The target is a Nudix hydrolase domain-containing protein from Flavobacteriales, or possibly one domain of it: MITQFNIRVYALAEHHGKILILKEPFMNQMIYKFPGGGLEFGEGTLDCLKREFKEELNLEIEEIEHLYTQEDFIETQMKPDKQLFLVYYKAKIKNIQDLKILDSNIEEIKWVKPKELNPNLFSLPVDKVVLKKLFF

The starting design is a helical minibinder of 84 residues: MTEEELREKAKKRAEKISDDQIDEMLQFFSESEVLRELIEALRSVSDDPEEAEEMAKKMLAEVTKSEDERLYAYLFALIEIASR

This is the structural model for those sequences.
């Protein structure tokens, strides 16, 4: 029985026409994700994005625009008591010269032109929806 | 690596996984994907493939019934370590 939400906020962050993505090892493979994380009590979604970018990458973001809010129910496959809820933004990176990988789970960052993003490399179903909306 | 060594390393790794990281991991993988990886991980330390499969099914079932979500951190750590 679902009794709580798992609210996560992500951003497609641009610099010089390319989008920042994170490459992380998970189990015996590599997955890709956008920067972001879980919404904490006492903050809004923009606060969450700014906090996560600073914590993970030592980056500040600006020109933050809403991109997509999850519209369909997505069952979490292993946590039957939580319902996933995802919000996506677009943003620009303010201080690229200060980029530093601070999260030990991040193996590599990649800069990808929007049209070269491969939805099949992303784990979340909503990531694939967001990518399709951007290009189709 | 022996089964005991695998379990000890997995316990230490799981202690470092935050609740936020556990939540994120659980969004990415279905129970069937976790089960498959658990079977492979246990085969790395077991001579009996049927025993590895039964053990993996039991472990996953116990974790999914538990109210203690940190047990997922142990399963993920076990898979991660055994896969290397």
């Amino acid at each position: 029985m679902i009794t709580q939400f798992n609210i996560r906020v992500y951003a497609l962050a641009e610099h010089h026409g390319k989008i920042l993505i994170l490459k992380e090892p998970f189990m015996n493979q590599m997955i890709y994700k956008f920067p972001g994380g879980g919404l904490e009590f006492g903050e809004g979604t923009l606060d969450c994005l700014k906090r996560e970018f600073k914590e993970e990458l030592n980056l500040e973001i600006e020109e933050i625009e809403h991109l997509y809010t999850q519209e369909d129910f997505i069952e979490t496959q292993m946590k039957p008591d939580k319902q996933l809820f995802l919000v996506y933004y677009k943003a620009k990176i303010k201080n690229i010269q200060d980029l530093k990988i601070l999260d030990s789970n991040i193996e590599e960052i990649k800069w990808v032109k929007p049209k070269e993003l491969n939805p099949n490399l992303f784990s979340l179903p909503v990531d694939k929806v967001v990518l399709k909306k951007l290009f189709f | 690596m022996t089964e005991e060594e695998l379990r000890e390393k997995a316990k230490k790794r799981a202690e470092k996984i935050s609740d936020d990281q556990i939540d994120e991991m659980l969004q990415f993988f279905s129970e069937s994907e976790v089960l498959r990886e658990l079977i492979e991980a246990l085969r790395s330390v077991s001579d009996d493939p049927e025993e590895a499969e039964e053990m993996a099914k039991k472990m996953l079932a116990e974790v999914t019934k538990s109210e203690d979500e940190r047990l997922y951190a142990y399963l993920f750590a076990l898979i991660e370590i055994a896969s290397r």

The target's site offers nonpolar side chains at F26, M27, I31, L84 and L124, and a loop from T76 to D81 that carries M78 and K79. Its other charged residues include R8, K33 and K82, which are basic, and E24 and E52, which are acidic. Every structure and every shift in binding described here comes from computation, with no experiment to confirm it.

What happens when E31M puts a nonpolar side chain in place of an acid on binder helix 3? The modelled interaction stays about the same. Methionine rests against the target's M78, as glutamate does, so the change in chemistry brings this position no new partner. The starting design remains the current lead.

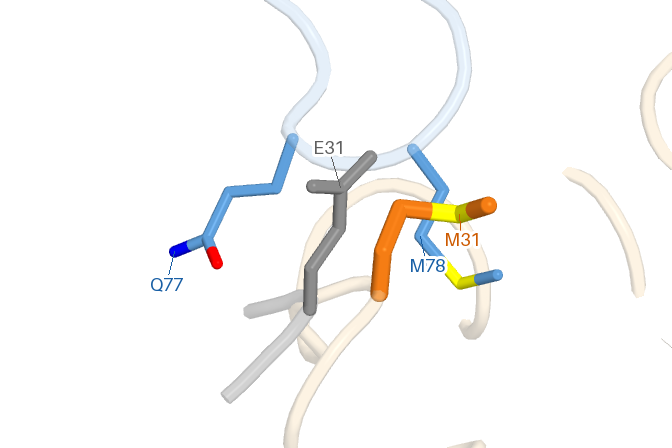
E31M is shown near target Q77 and M78, with the old side chain in gray, the new in orange and target residues in blue. Dashes in these pictures mark polar contacts in a single prediction; the description keeps to bonds found in a majority of the models.

How does I17F, in the loop before binder helix 2, fare? It gives a better predicted binder, which becomes the current lead. Neither side chain keeps steady contact with the target, so the effect may be indirect. Elsewhere, binder K16 gains a backbone hydrogen bond to target N105 and binder D23 a salt bridge with target R8, though some packing is lost.

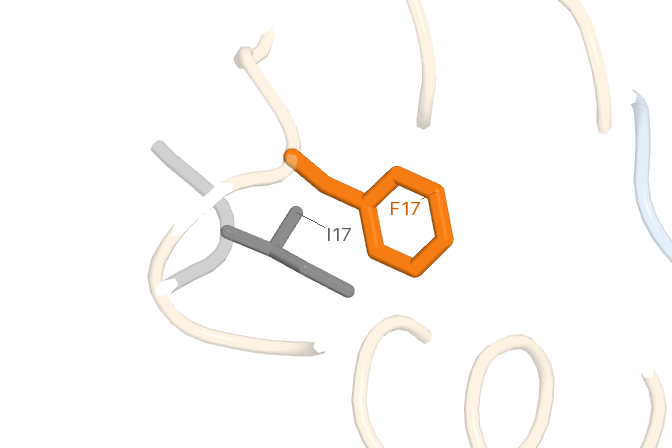
I17F is shown with no target residue close enough to draw.

What does Q21R+L26A+Q27A+T64I do, on binder helices 2 and 4? The modelled interaction gets stronger, and all four replacements are carried forward. Where Q21 hydrogen-bonds to target N105, R21 forms a salt bridge with target E24 and reaches the target's P25 backbone and F26. A26 shifts its packing from target M78 to K79, while A27 retains only target L84 among its partners. I64 meets the target's P80, a nonpolar contact that threonine lacks. Charge pairing and reduced bulk may both help, but this variant cannot separate them.

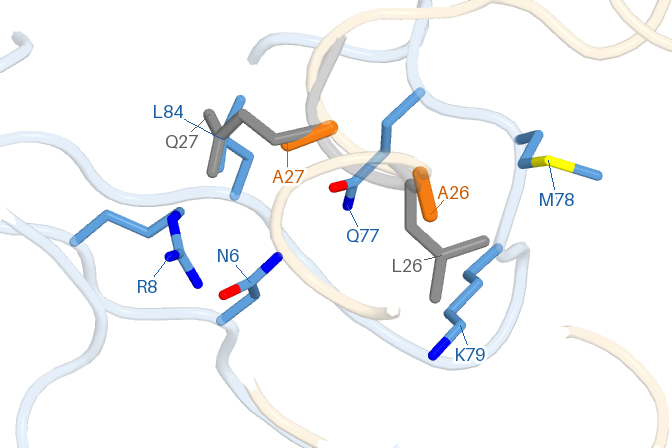
Q27A and L26A are shown near target N6, R8, Q77, M78, K79 and L84, with the old binder laid onto the new pose.

Where does A27D+V34W+E67Y+E69Q take the design? This variant is a far poorer predicted binder and cannot be placed reliably on the target. In the current lead, A27 touches target L84, V34 lies against target M27 and M78, E67 sits by target D81, and E69 pairs with target K79 and K82. Burying an acid, crowding the methionines or removing salt bridges could each be responsible.

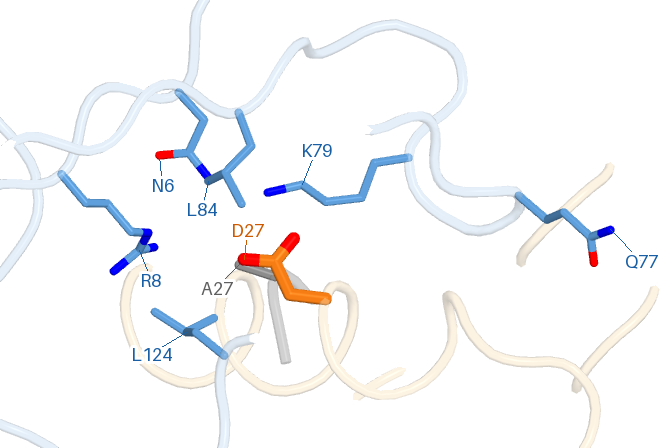
A27D is shown with target N6, R8, Q77, K79, L84 and L124.

And what of F29Q+E31Y+I79F+E80T? The modelled interaction gets far weaker, leaving no trustworthy bound arrangement. The current lead's F29 nestles among target F26, M27 and Q29, and its I79 meets target M27 and N28, while its E31 and E80 only graze the surface. Disturbed packing around target M27 is a plausible cause, though no single replacement can be blamed.

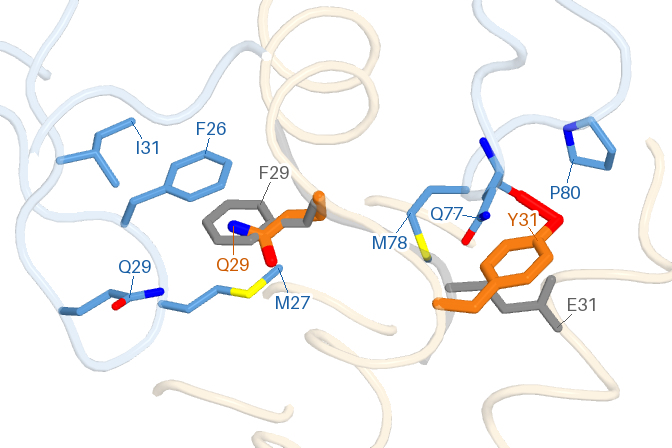
F29Q and E31Y are shown among target residues including F26, M27, Q29 and M78.

What if the same binder loop position changes alone, as F29V? Predicted binding is essentially unchanged, and the current lead keeps F29. Valine still meets target F26 and M27, though it gives up target Q29 and a backbone hydrogen bond with target M78. A smaller nonpolar side chain seems able to do the main job here.

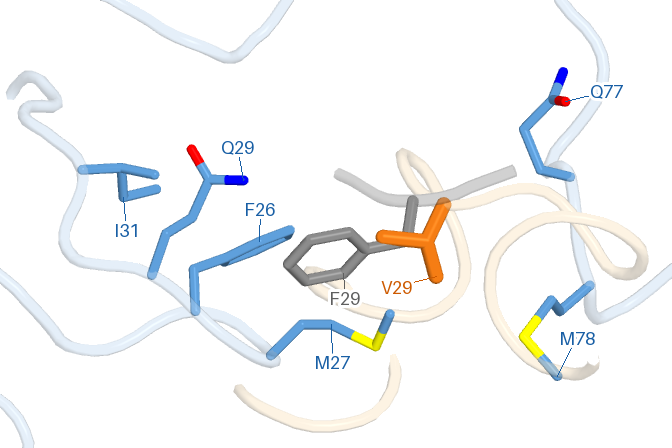
F29V is shown with target F26, M27, Q29, I31, Q77 and M78.

How does the design respond to E24R+A27E+F28W+I64T? It becomes a poorer predicted binder. The binder's E24 forms salt bridges with target R8 and K33 and a hydrogen bond to target Y10. Arginine trades these for a salt bridge with the target's own E24, and brings positive charge close to target K33. E27 touches more of the target than alanine does and W28 reaches target F122, while T64 loses target P80. The charge reversal is a reasonable suspect, but it is not isolated.

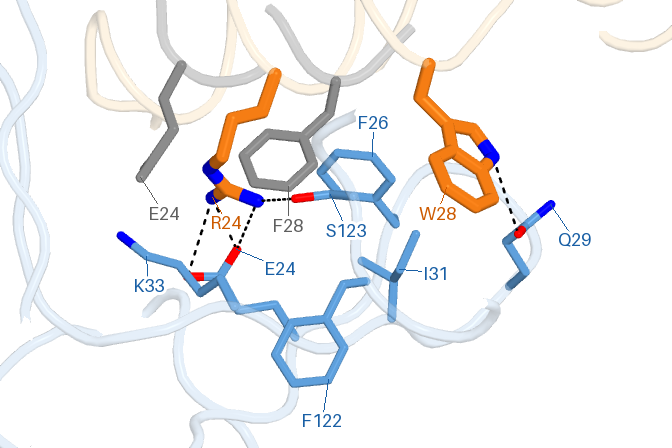
F28W and E24R are shown among target residues including E24, I31, K33 and F122.

What follows from E31V+E67K, on binder helix 3 and the loop before helix 5? The modelled interaction gets stronger, making this variant the current lead. V31 settles against target Q77 and M78 and makes a backbone hydrogen bond to that glutamine, where glutamate only brushes the methionine. K67 keeps contact with target D81 while removing a close approach between acids, and binder L60 now reaches target M78. Closer packing, less repulsion or both could account for the gain.

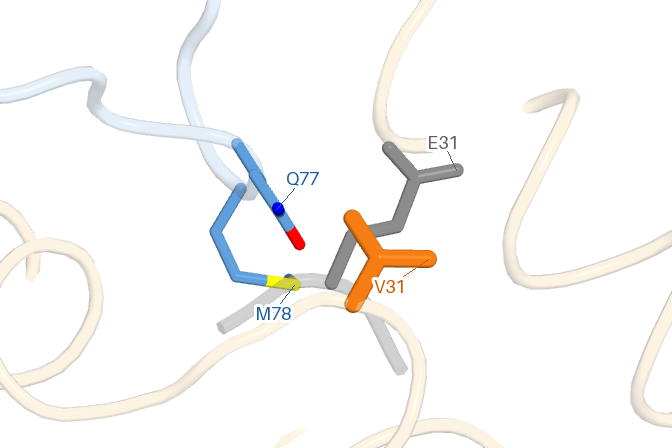
E31V is shown beside target Q77 and M78.

Does I79A, on binder helix 5, move the prediction either way? The modelled interaction holds about level, and I79 stays. Alanine loses target N28 but still touches target M27, which suggests that the full bulk of isoleucine is dispensable.

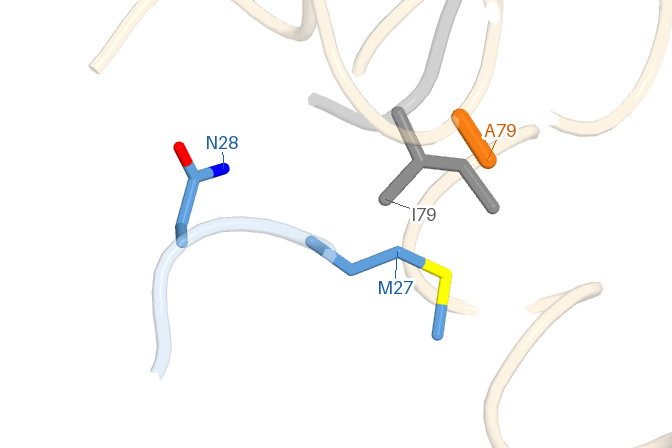
I79A is shown beside target M27 and N28.

What happens when R21Q+I64T restores two starting residues? The result is a far poorer predicted binder. Q21 loses the salt bridge with target E24 and the contacts with target P25 and F26, retaining only a glancing touch on target N105. T64 merely skims the target's M78 and P80. This supports a role for R21, I64 or both, without dividing the credit.

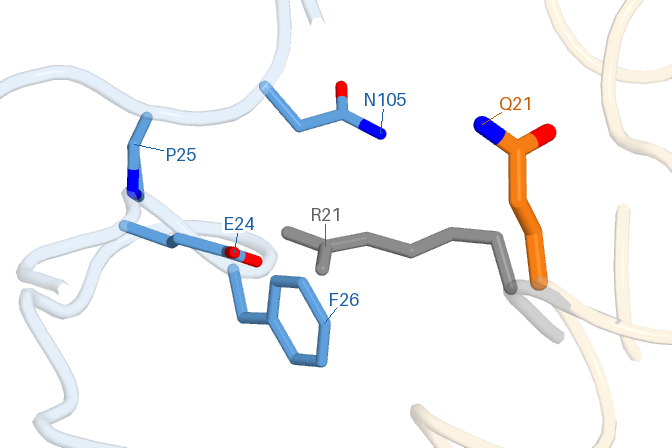
R21Q is shown with target E24, P25, F26 and N105.

How about F28I, which exchanges a ring for a branched side chain on binder helix 2? This variant is a better predicted binder and takes over as the current lead. Isoleucine keeps target I31, S123 and L124 while letting go of target F26 and K33. Meanwhile binder M25 and F29 gain contact with target I31, and binder F17 reaches target F26. The smaller residue may let its neighbours fit more closely, even though it touches less itself.

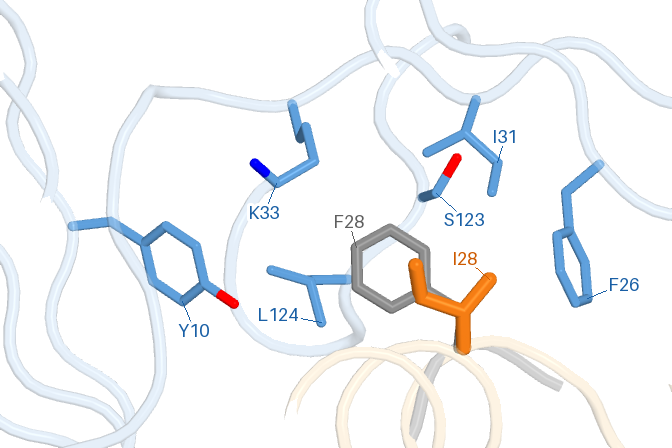
F28I is shown with target Y10, F26, I31, K33, S123 and L124.

What does reversing a charge on binder helix 1 with K11E do? Predicted binding barely moves, and the replacement is not kept. Neither residue has a lasting contact with the target, which probably explains the indifference.

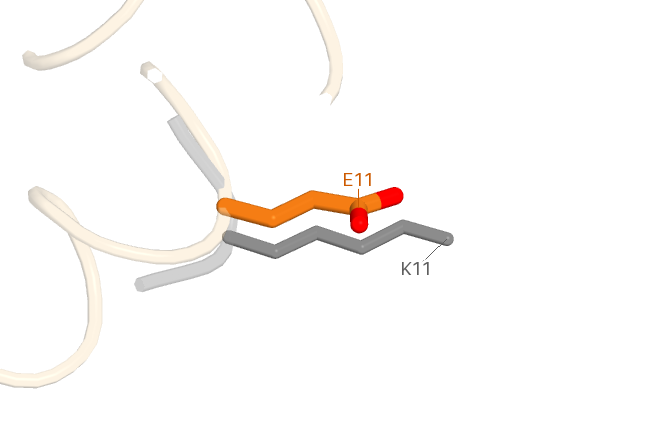
K11E is shown with no target residue within drawing distance.

And if E80D shortens an acid on binder helix 5? The modelled interaction is much as before, so E80 stays. Glutamate has no steady partner, and aspartate only grazes target F26 and M27. Binder S83 loses its hydrogen bond to target N28, apparently at little cost.

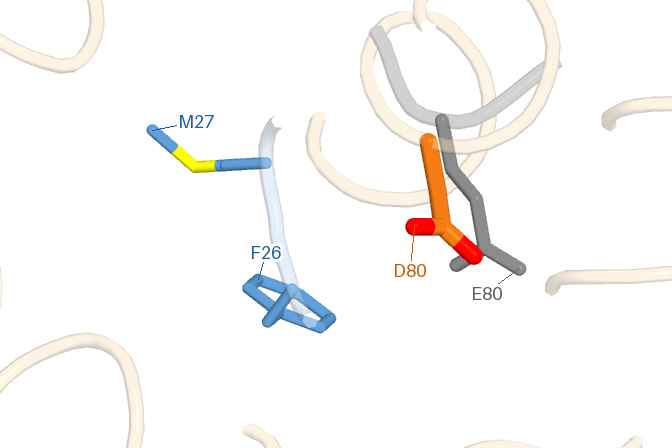
E80D is shown near target F26 and M27.

What comes of A27K, on binder helix 2? The modelled interaction gets far weaker. Lysine keeps alanine's contact with target L84, and even adds target L124 and a hydrogen bond to target Y10. The likely difficulty is fitting a long, positively charged side chain among leucines and near the target's R8. Elsewhere, binder F17 loses target F26 and binder M25 loses target I31. New contacts at one position can evidently come with a larger cost to the whole.

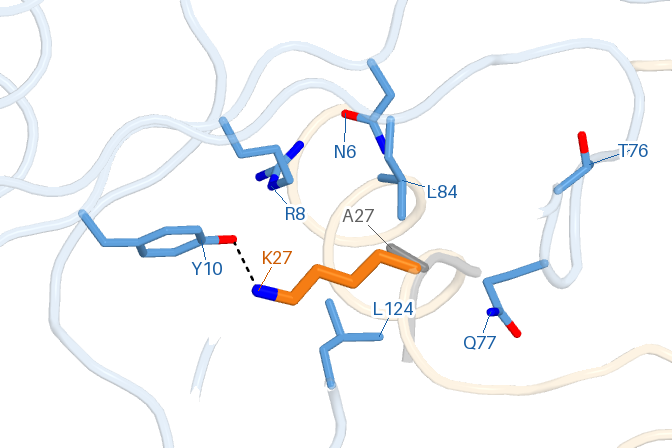
A27K is shown among target residues including R8, Y10, L84 and L124.

How does I22V+S30L+E37Y+L60Y turn out? It is a far poorer predicted binder, with no dependable placement on the target. In the current lead, I22 and S30 lightly touch the target's Q77 to K79 stretch, E37 rests on target M27, and L60 on target M78. The tyrosines might crowd those methionines, but the contacts cannot establish the cause.

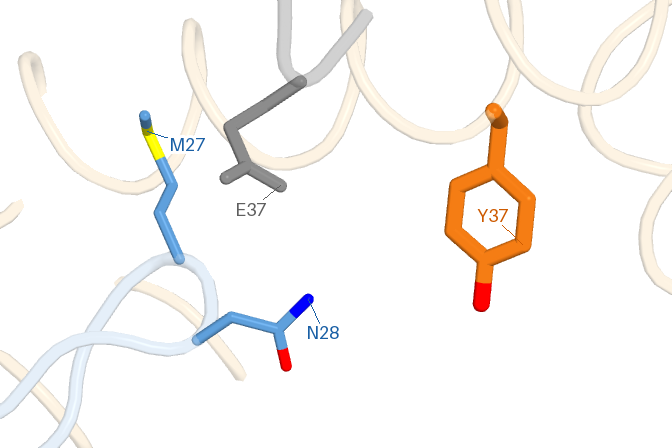
E37Y is shown near target M27 and N28, with the variant laid onto the earlier design's pose.

What should we expect from R13M+E24K+I28H+Y72F? The modelled interaction becomes much weaker. Like arginine earlier, K24 pairs with target E24 and forfeits the polar bonds to target R8, Y10 and K33. H28 hydrogen-bonds to target S123 but places a polar ring by target I31 and L124. F72 lacks the hydroxyl that bonds to the backbone of target M78, and M13 loses a faint touch on target N105. Suspicion again falls on a positive charge at binder position 24, though other replacements accompany it.

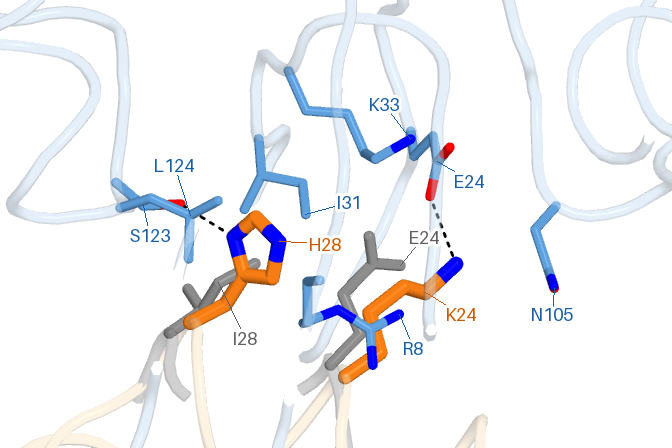
E24K and I28H are shown among target residues including R8, E24, I31, K33 and S123.

What is the effect of E69D, on binder helix 5? Predicted binding is about equal, and the current lead keeps E69. Glutamate forms salt bridges with target K79 and K82, whereas the shorter aspartate reaches only the former. Keeping the charge may matter more than keeping the full reach.

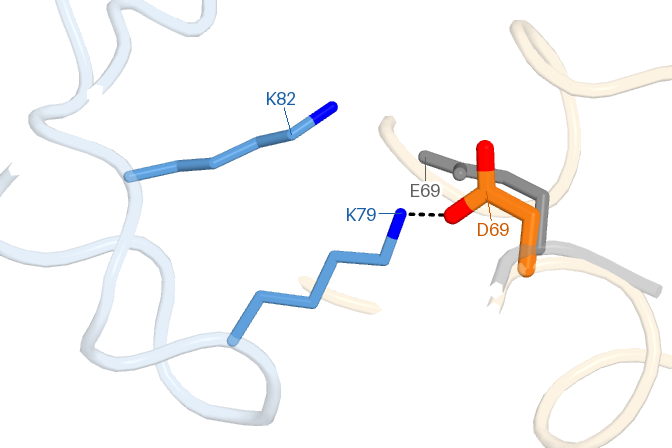
E69D is shown with target K79 and K82.

Where does A26I, on binder helix 2, leave the design? It yields a poorer predicted binder, so A26 stays. Isoleucine adds target M78 to alanine's contact with target K79. However, binder D23 loses its salt bridge to that lysine, and binder F17 and M25 lose target F26 and I31, respectively. The extra bulk may nudge the helix out of its preferred seat.

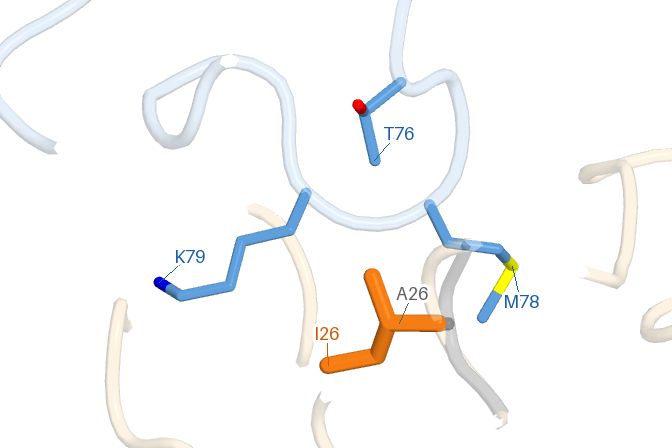
A26I is shown with target T76, M78 and K79.

The best design overall carries I17F+Q21R+L26A+Q27A+F28I+E31V+T64I+E67K. It is a far better predicted binder than the start, and its interface is modelled with confidence: MTEEELREKAKKRAEKFSDDRIDEMAAIFSVSEVLRELIEALRSVSDDPEEAEEMAKKMLAEVIKSKDERLYAYLFALIEIASR

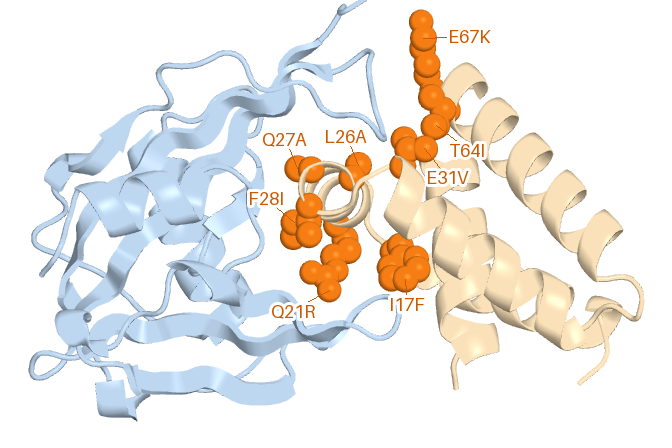
The whole final complex is shown with the target in pale blue, the binder in pale orange and side chains that differ from the start as orange spheres.

What, then, does this target want from a binder? The predictions favor a helix 2 that complements its charges. Binder D20 pairs with target R8, binder R21 with target E24, and binder E24 with target R8 and K33, while binder D23, joined by E69 from helix 5, meets target K79 and K82. They also favor small side chains at binder positions 26 and 27, and isoleucine over phenylalanine at 28.

Around that helix, the predictions favor nonpolar cover for target F26, M27, I31 and M78, supplied by binder F17, M25, F29, V31, V34, L60, Y72 and F76. Binder I64 and K67 appear to suit target P80 and D81, although they, like R21 and V31, show a benefit only alongside other replacements. Binder positions 11, 29, 69, 79 and 80 tolerate the single replacements tried.

The predictions argue most directly against lysine at binder position 27 and isoleucine at 26. Less certainly, they argue against a positive charge at 24 and against adding several bulky aromatic residues around the target's methionines.